# Fitting a helical minibinder to ribosomal protein bS16c

How does a small bundle of helices hold a surface that is part oily side chain and part exposed backbone? Nonpolar groups need close-fitting cover, while backbone groups that give up water need new hydrogen-bond partners. That was the problem posed by this site, built from strands and helices, on the small ribosomal subunit protein bS16c of Oryza nivara.

The target: MLKLRLKRCGRKQRAVYRIVAIDVRSRREGRDLRKVGFYDPIKNQTCLNVPAILYFLEKGAQPTRTVSDILRKAEFFKEKERTLS

The starting binder, 92 residues long: GEPSGQEIANELFKIQMEWYLKAPSEEGKKIAERIKALFEYYLKKYDISPERIMRLINIAESMKDPEEAFLTHVIAAAILARAIEKKQAANQ

This is the structural model for those sequences.
Amino acid sequence: MLKLRLKRCGRKQRAVYRIVAIDVRSRREGRDLRKVGFYDPIKNQTCLNVPAILYFLEKGAQPTRTVSDILRKAEFFKEKERTLS
Amino acid sequence: GEPSGQEIANELFKIQMEWYLKAPSEEGKKIAERIKALFEYYLKKYDISPERIMRLINIAESMKDPEEAFLTHVIAAAILARAIEKKQAANQ
């Protein structure tokens, strides 16, 4: 089962934040498959990997079932299939 | 120049992080209202149907778990960015 998670990294006064896609069936915290977002407030660095986030959403990485149902019913991923051909 | 959908996503993500780090608080509530107004602004500016994205935002505002709410907001930003890029590409 794939999930998106927000991870806080680094020291308390120098924290950075990552959004990661993980497989929750892994032995410990789940294996991080890919970083899809990054925020460093000290260095003022912000990057959201939009294609990667949408790819993992298509593969079922959802915070809740309700969000997954909204995306499926809205047929959001049908447009992506057209551009891939 | 006009920002790309990716640049808009990065801007929204920064504000969403500020919201997450300050919630729950009165300051966090004000940031959440600003985020919603920005989504409405970009949806109108690029003539994008608001139903899907605003439904995600409303669901995020009703969630009890701050991480789930934050991630749902970020998903809405990613979807908006893709829709904006599609609109921008259609004008080329």
């Amino acid at each position: 089962m794939l999930k998106l998670r927000l991870k806080r990294c680094g020291r308390k006064q120098r924290a950075v934040y990552r959004i990661v896609a993980i497989d929750v069936r892994s032995r410990r915290e789940g294996r991080d498959l890919r970083k899809v977002g990054f925020y460093d407030p000290i260095k003022n660095q912000t990057c959201l990997n939009v294609p990667a986030i949408l790819y993992f959403l298509e593969k079922g990485a959802q915070p809740t079932r309700t969000v997954s149902d909204i995306l499926r019913k809205a047929e959001f991923f049908k447009e992506k299939e057209r551009t891939l051909s | 120049g006009e920002p790309s959908g990716q640049e808009i996503a990065n801007e929204l993500f920064k504000i969403q992080m500020e919201w997450y780090l300050k919630a729950p608080s009165e300051e966090g509530k004000k940031i959440a209202e600003r985020i919603k107004a920005l989504f409405e602004y970009y949806l109108k500016k690029y003539d994008i149907s608001p139903e899907r994205i605003m439904r995600l935002i409303n669901i995020a505002e009703s969630m009890k778990d701050p991480e789930e709410a934050f991630l749902t907001h970020v998903i809405a930003a990613a979807i908006l960015a893709r829709a904006i890029e599609k609109k921008q590409a259609a004008n080329q």

Every structure here was computed, and changes in binding were judged from those predictions rather than by experiment. In each trial, a script made substitutions in the best binder so far, the template. Substituted residues always belong to the binder.

## Trial 1: L21Y, R55K, M63L, E68L

L21 in helix 1 touched target Y17, and R55 in helix 3 touched target I70. The loop residue M63 and E68 in helix 4 both rested against target T64.

The variant scored below the template. Y21 added a hydrogen bond to target Y17, L63 moved to target I70 and L68 to target T66 and V67, while K55 found no lasting partner. Leaving T64 and losing the contact at 55 may have outweighed the gains.

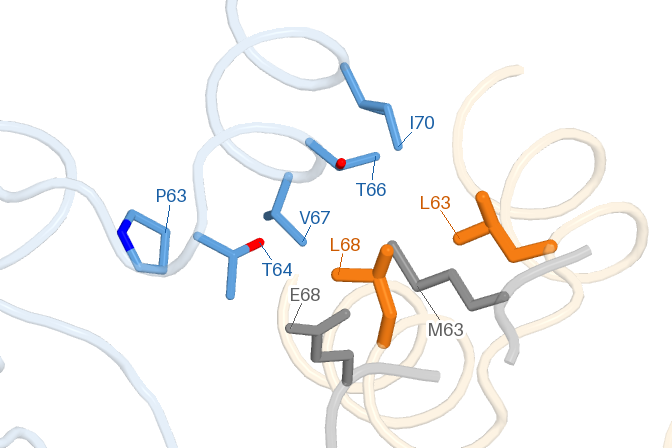
E68L and M63L near target T64, T66, V67 and I70, with old side chains gray, new ones orange and target residues blue. Throughout, dashed lines are the polar contacts of just the one model drawn; the text counts only contacts that most of the models share.

## Trial 2: Y20D, T72S, I75Q, K86L

Y20 in helix 1 covered target L6. In helix 4, T72 touched target V67, I75 reached target L4, L57 and P63, and K86 paired with target E79.

The calculation strongly disfavored this set and could not place the binder reliably. Putting polar groups against leucines probably carried a cost, though the lost charge pair could also have mattered.

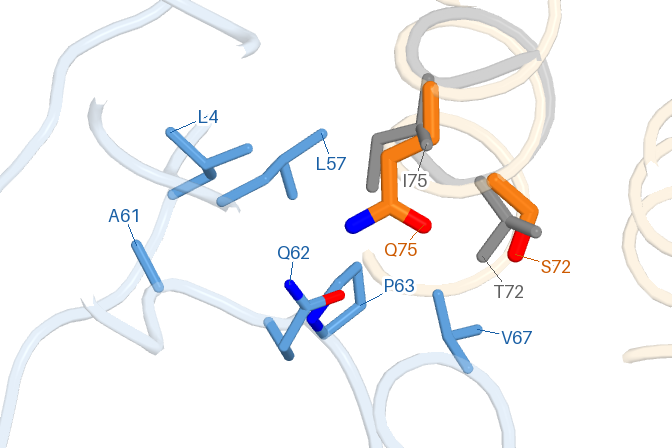
I75Q and T72S, overlaid on the template's pose, near target L4, L57, P63 and V67.

## Trial 3: A9Y, R55W, E68W, R82Q

A9 in helix 1 grazed target L48 and V50. R55 lay on target I70, E68 on target T64, and R82 in helix 4 on target L54, near the like charge of target K80.

This variant fell far below the template, with no dependable arrangement of the two chains. Three large aromatic side chains may have been more than the interface could accommodate.

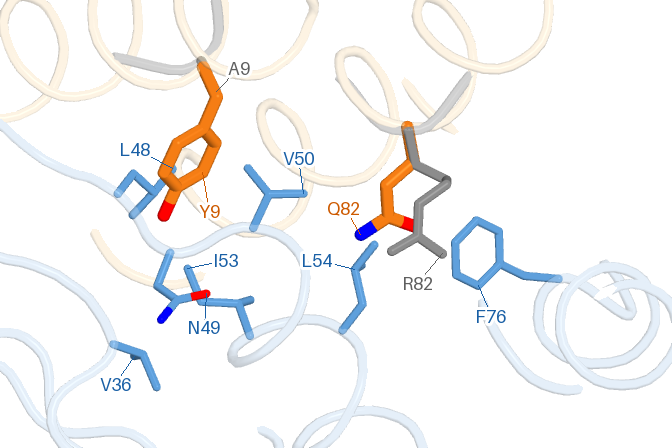
R82Q and A9Y, superimposed on the template's pose, with target L48, V50, L54 and F76.

## Trial 4: K14R, R52Y

K14 in helix 1 hydrogen-bonded to target N44 and leaned on target T46. R52 in helix 3 touched target A74.

The pair scored level with the template. R14 kept T46 but lost the hydrogen bond, Y52 spread across target I70, K73 and A74, and binder Q6 picked up target V50. Gains and losses may have cancelled.

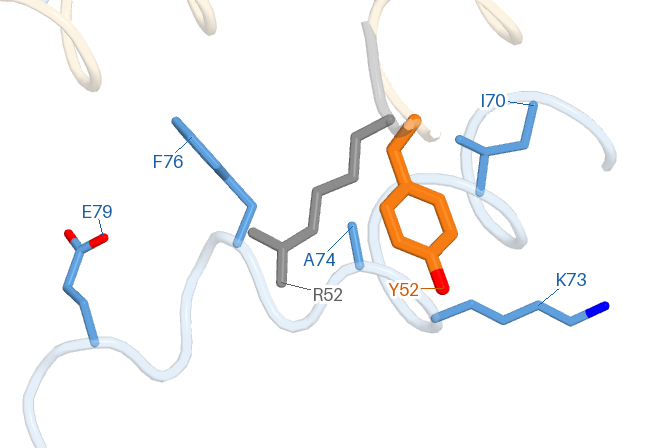
R52Y beside target I70, K73 and A74.

## Trial 5: L21V, R55K, M63Q, A81P

The outgoing L21, R55 and M63 touched target Y17, I70 and T64, respectively, and A81 in helix 4 met target V50.

In silico, the variant underperformed. K55 and P81 kept their partners and Q63 hydrogen-bonded to target T64, but V21 hardly reached target Y17, and binder A78 lost target L54. Proline lacks the amide hydrogen a helix relies on, so it may have disturbed helix 4.

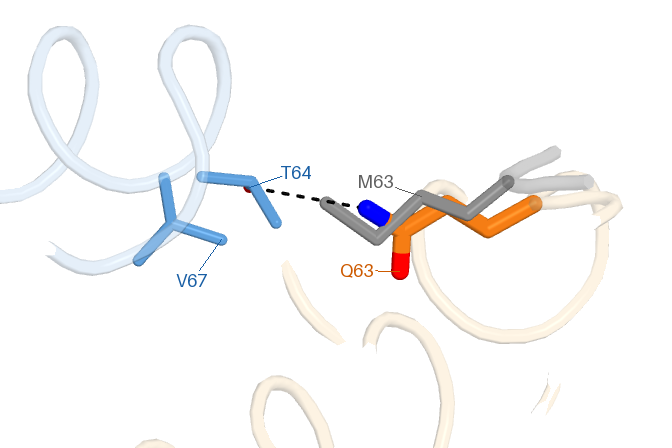
M63Q next to target T64 and V67.

## Trial 6: R52I, L56F

Both positions lay in helix 3, with R52 against target A74 and L56 against target V67 and I70.

The calculation had no real preference, and the template stayed. I52 kept A74, F56 added target L71 to the old partners, and the binder's own L71 gained target P63. More hydrophobic contact did not automatically mean better predicted binding.

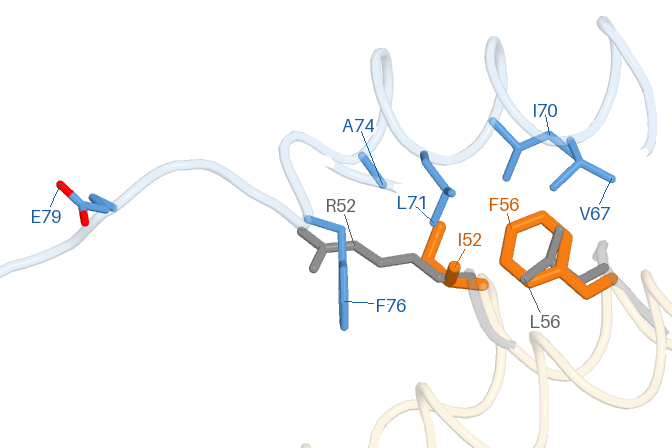
L56F and R52I facing target V67, I70, L71 and A74.

## Trial 7: R55F, I79F

R55 rested on target I70, and I79 in helix 4 on target F76.

Together the phenylalanines outperformed the template in silico, and both were carried forward. F55 lay against target K73, A74 and F77, while F79 met target L54. The interface shifted: binder E51 reached target F77 and binder S49 reached target E81, while contacts with target R5 and Y39 were among those lost. A ring probably suited this nonpolar stretch of target helix better than arginine had, though neither substitution was tested alone.

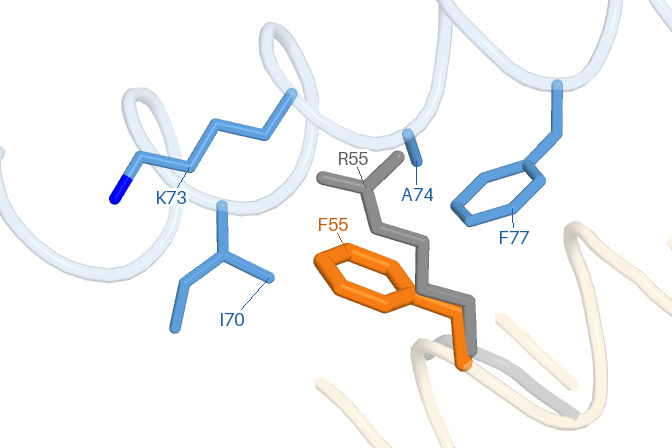
R55F with target I70, K73, A74 and F77, the old binder overlaid on the new pose.

## Trial 8: I59A, E67Y

I59 in helix 3 touched target I70. E67 in helix 4 lay against target L6 and hydrogen-bonded to its backbone.

This pair scored above the template and was adopted. Y67 preserved both interactions with L6 and added target T64. A59 still touched target I70, which binder F55 now reached too. Tyrosine plausibly satisfied the backbone without burying a charge, and alanine may have let helix 3 settle closer.

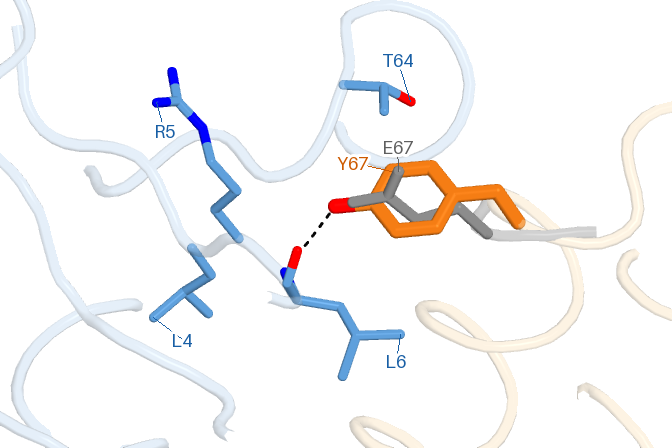
E67Y among target L4, R5, L6 and T64.

## Trial 9: L56I, E68S

By now L56 sat against target L71 and A74. E68 hydrogen-bonded to target T64 and T66 and also touched target V67.

The outcome was essentially a tie, leaving the template in place. I56 retained only A74 and S68 only the bond to T64, while binder M63 gained target T66. Some of the original contacts were apparently dispensable, or were compensated for.

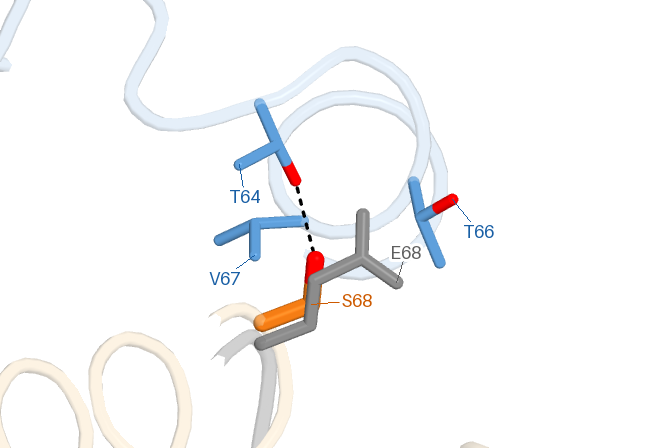
E68S beside target T64, T66 and V67.

## Trial 10: W19M, K29E, K36R, F79Y

W19 in helix 1, and K29 and K36 in helix 2, had no persistent contact with the target. F79 touched target L54.

The calculation favored the variant, and all four substitutions entered the template. Y79 stayed on L54, and the other three still had no regular partner. The contacts did not explain the gain; an effect on the binder's own fold was one possibility.

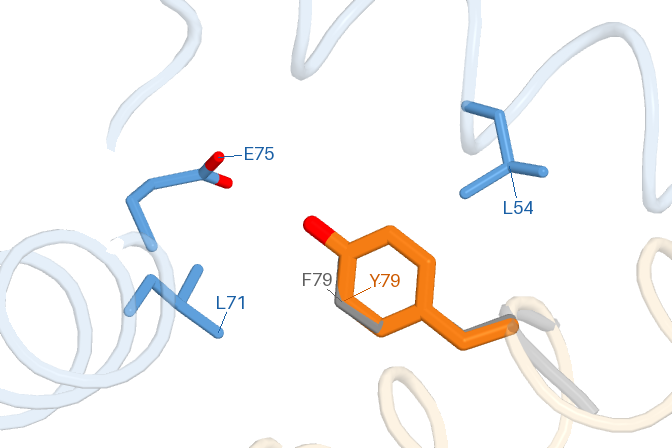
F79Y near target L54, L71 and E75.

## Trial 11: A59H, L71M

A59 touched target I70, and the binder's L71, in helix 4, touched target P63.

The variant scored neither above nor below the template, which was retained. Both newcomers kept the old partners, although binder V74 lost target I19. Position 59 apparently had room for more than alanine.

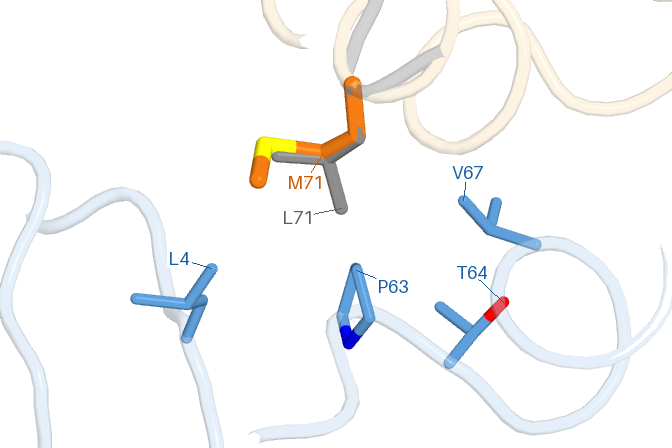
L71M with target L4, P63, T64 and V67.

## Trial 12: F13L, Y67F

F13 in helix 1 nestled among target I19, G37, F38, T46, C47 and L48. Y67 touched target L6 and T64 and hydrogen-bonded to the L6 backbone.

Conservative as they looked, these substitutions scored far below the template. L13 reached only target I19, T46 and L48. F67 lay on target R5 and L6 but, lacking a hydroxyl, made no hydrogen bond. An underfilled pocket, an unsatisfied backbone group, or both could have been responsible.

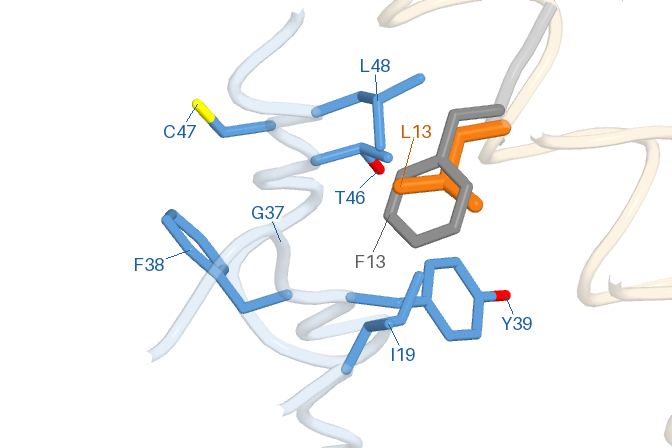
F13L amid target I19, G37, F38, T46, C47 and L48.

## Trial 13: M17Y, R52V, M63I, E68Q

M17 in helix 1 lay among target L6, Y17 and Y39. R52 touched target A74 and formed a salt bridge with target E81, close to target K78. M63 met target I70, and E68 bonded to target T64 and T66.

The variant underperformed badly in silico, and its placement was too uncertain to read contacts from. A rigid tyrosine may have fitted poorly where methionine could bend, but the other substitutions could not be excluded.

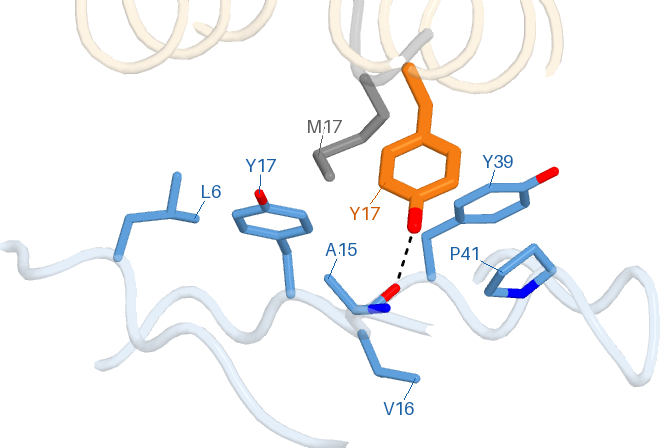
M17Y near target L6, Y17 and Y39.

## Trial 14: F13L, L56W

F13 filled its pocket on the target's strands, and L56 touched target L71 and A74.

The calculation disfavored this pair by a wide margin. L13 again lost target G37, F38 and C47. W56 traded target A74 for I70, and binder I75 lost target L71. Two large drops sharing F13L suggested that the ring mattered, although tryptophan may also have crowded the helices.

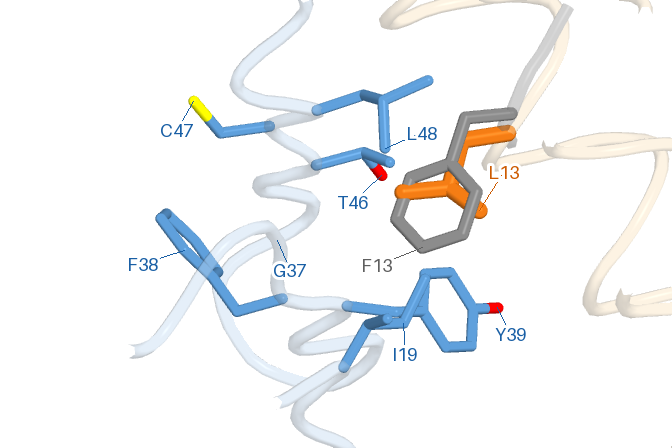
F13L in the pocket lined by target I19, G37, F38 and L48.

## Trial 15: Q6I, A9W, A59I, E68N

Q6 in helix 1 hydrogen-bonded to the backbone of target L48 and V50, residues that A9 only brushed. A59 touched target I70, and E68 bonded to target T64 and T66.

The variant scored well below the template, and no trustworthy complex emerged. As in trial 3, a large ring had replaced A9, hinting at limited space there, though both trials changed much else.

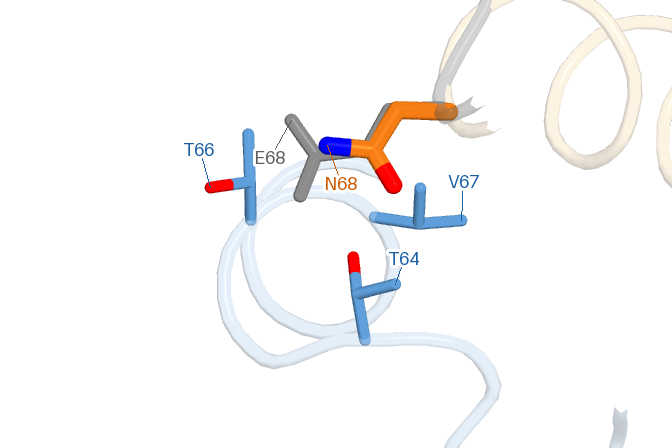
E68N, overlaid on the template's pose, with target T64, T66 and V67.

## Trial 16: F13K, L56W, A59P, A78Y

F13 occupied the pocket between target I19 and L48. L56 touched target L71 and A74, A59 target I70, and A78 in helix 4 target L54.

This combination was heavily disfavored, with no credible binding geometry. A charge in a nonpolar pocket, a proline in a helix and added bulk at two positions were all plausible causes.

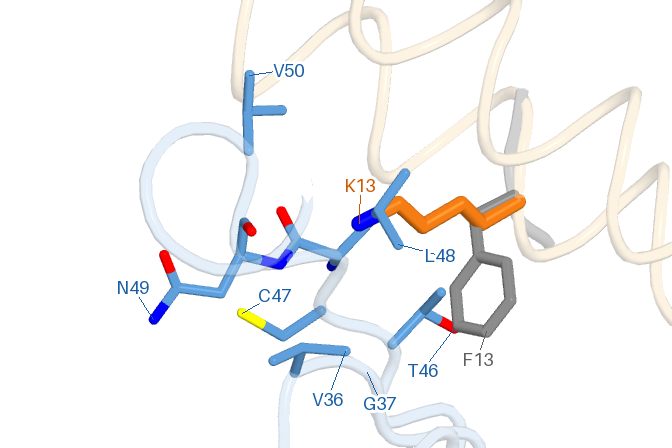
F13K, superimposed on the template's pose, near target G37, T46, C47 and L48.

## Trial 17: Q6R, E51A

Q6 bonded to the backbone of target L48 and V50, and E51 in helix 3 touched target F77.

The variant scored on a par with the template and was not adopted. R6 held no stable contact, A51 kept F77, and binder R52 switched its salt bridge from target E81 to E75. The hydrogen bonds from Q6 thus appeared expendable in this setting.

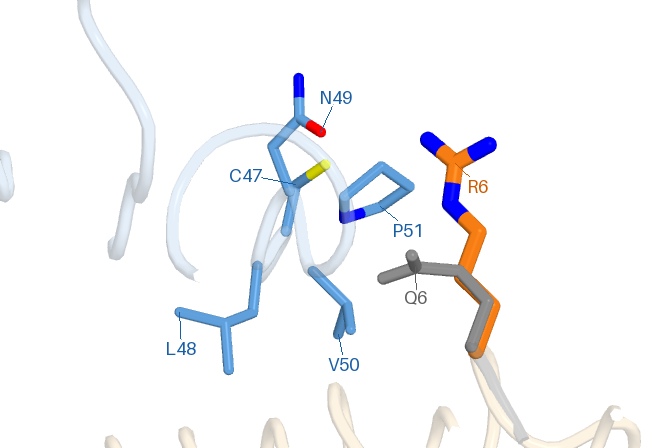
Q6R beside target L48, N49 and V50.

## What the target wants

The best design came from trial 10 and carried W19M, K29E, K36R, R55F, I59A, E67Y and I79Y. It scored far above the starting binder, with a confidently predicted interface.

Its sequence: GEPSGQEIANELFKIQMEMYLKAPSEEGEKIAERIRALFEYYLKKYDISPERIMFLINAAESMKDPYEAFLTHVIAAAYLARAIEKKQAANQ

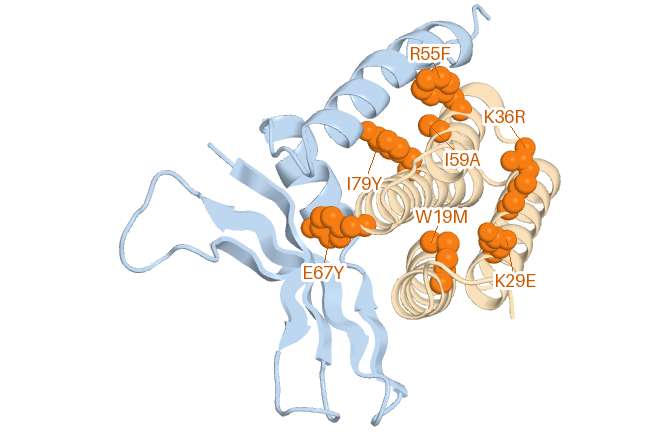
The final complex, with the target pale blue, the binder pale orange and side chains that differ from the start as orange spheres.

On the target's strands, the predictions favored phenylalanine at binder position 13, in the pocket around target I19 and L48, with binder M17, Y20, F70 and V74 covering nearby nonpolar surface. At 67 they favored tyrosine, which could both cover target L6 and bond to its backbone. Binder N10 bonded to the backbone of target L48.

On the target's helices, the preferred design placed phenylalanine at 55 across target I70, K73, A74 and F77, with a compact alanine at 59. Binder I75 supplied aliphatic contact with target L57 and L71, and an aromatic at 79 met target L54. Binder E68 bonded to target T64 and T66, although serine was tolerated there, as were several changes at 52.

The calculations disfavored variants that shrank or charged position 13, removed the hydroxyl at 67, made 20 and 75 polar, put large rings at 9 or tryptophan at 56, or placed proline in a helix. Each of these came with other substitutions, so the individual warnings remain inferences about predicted binding.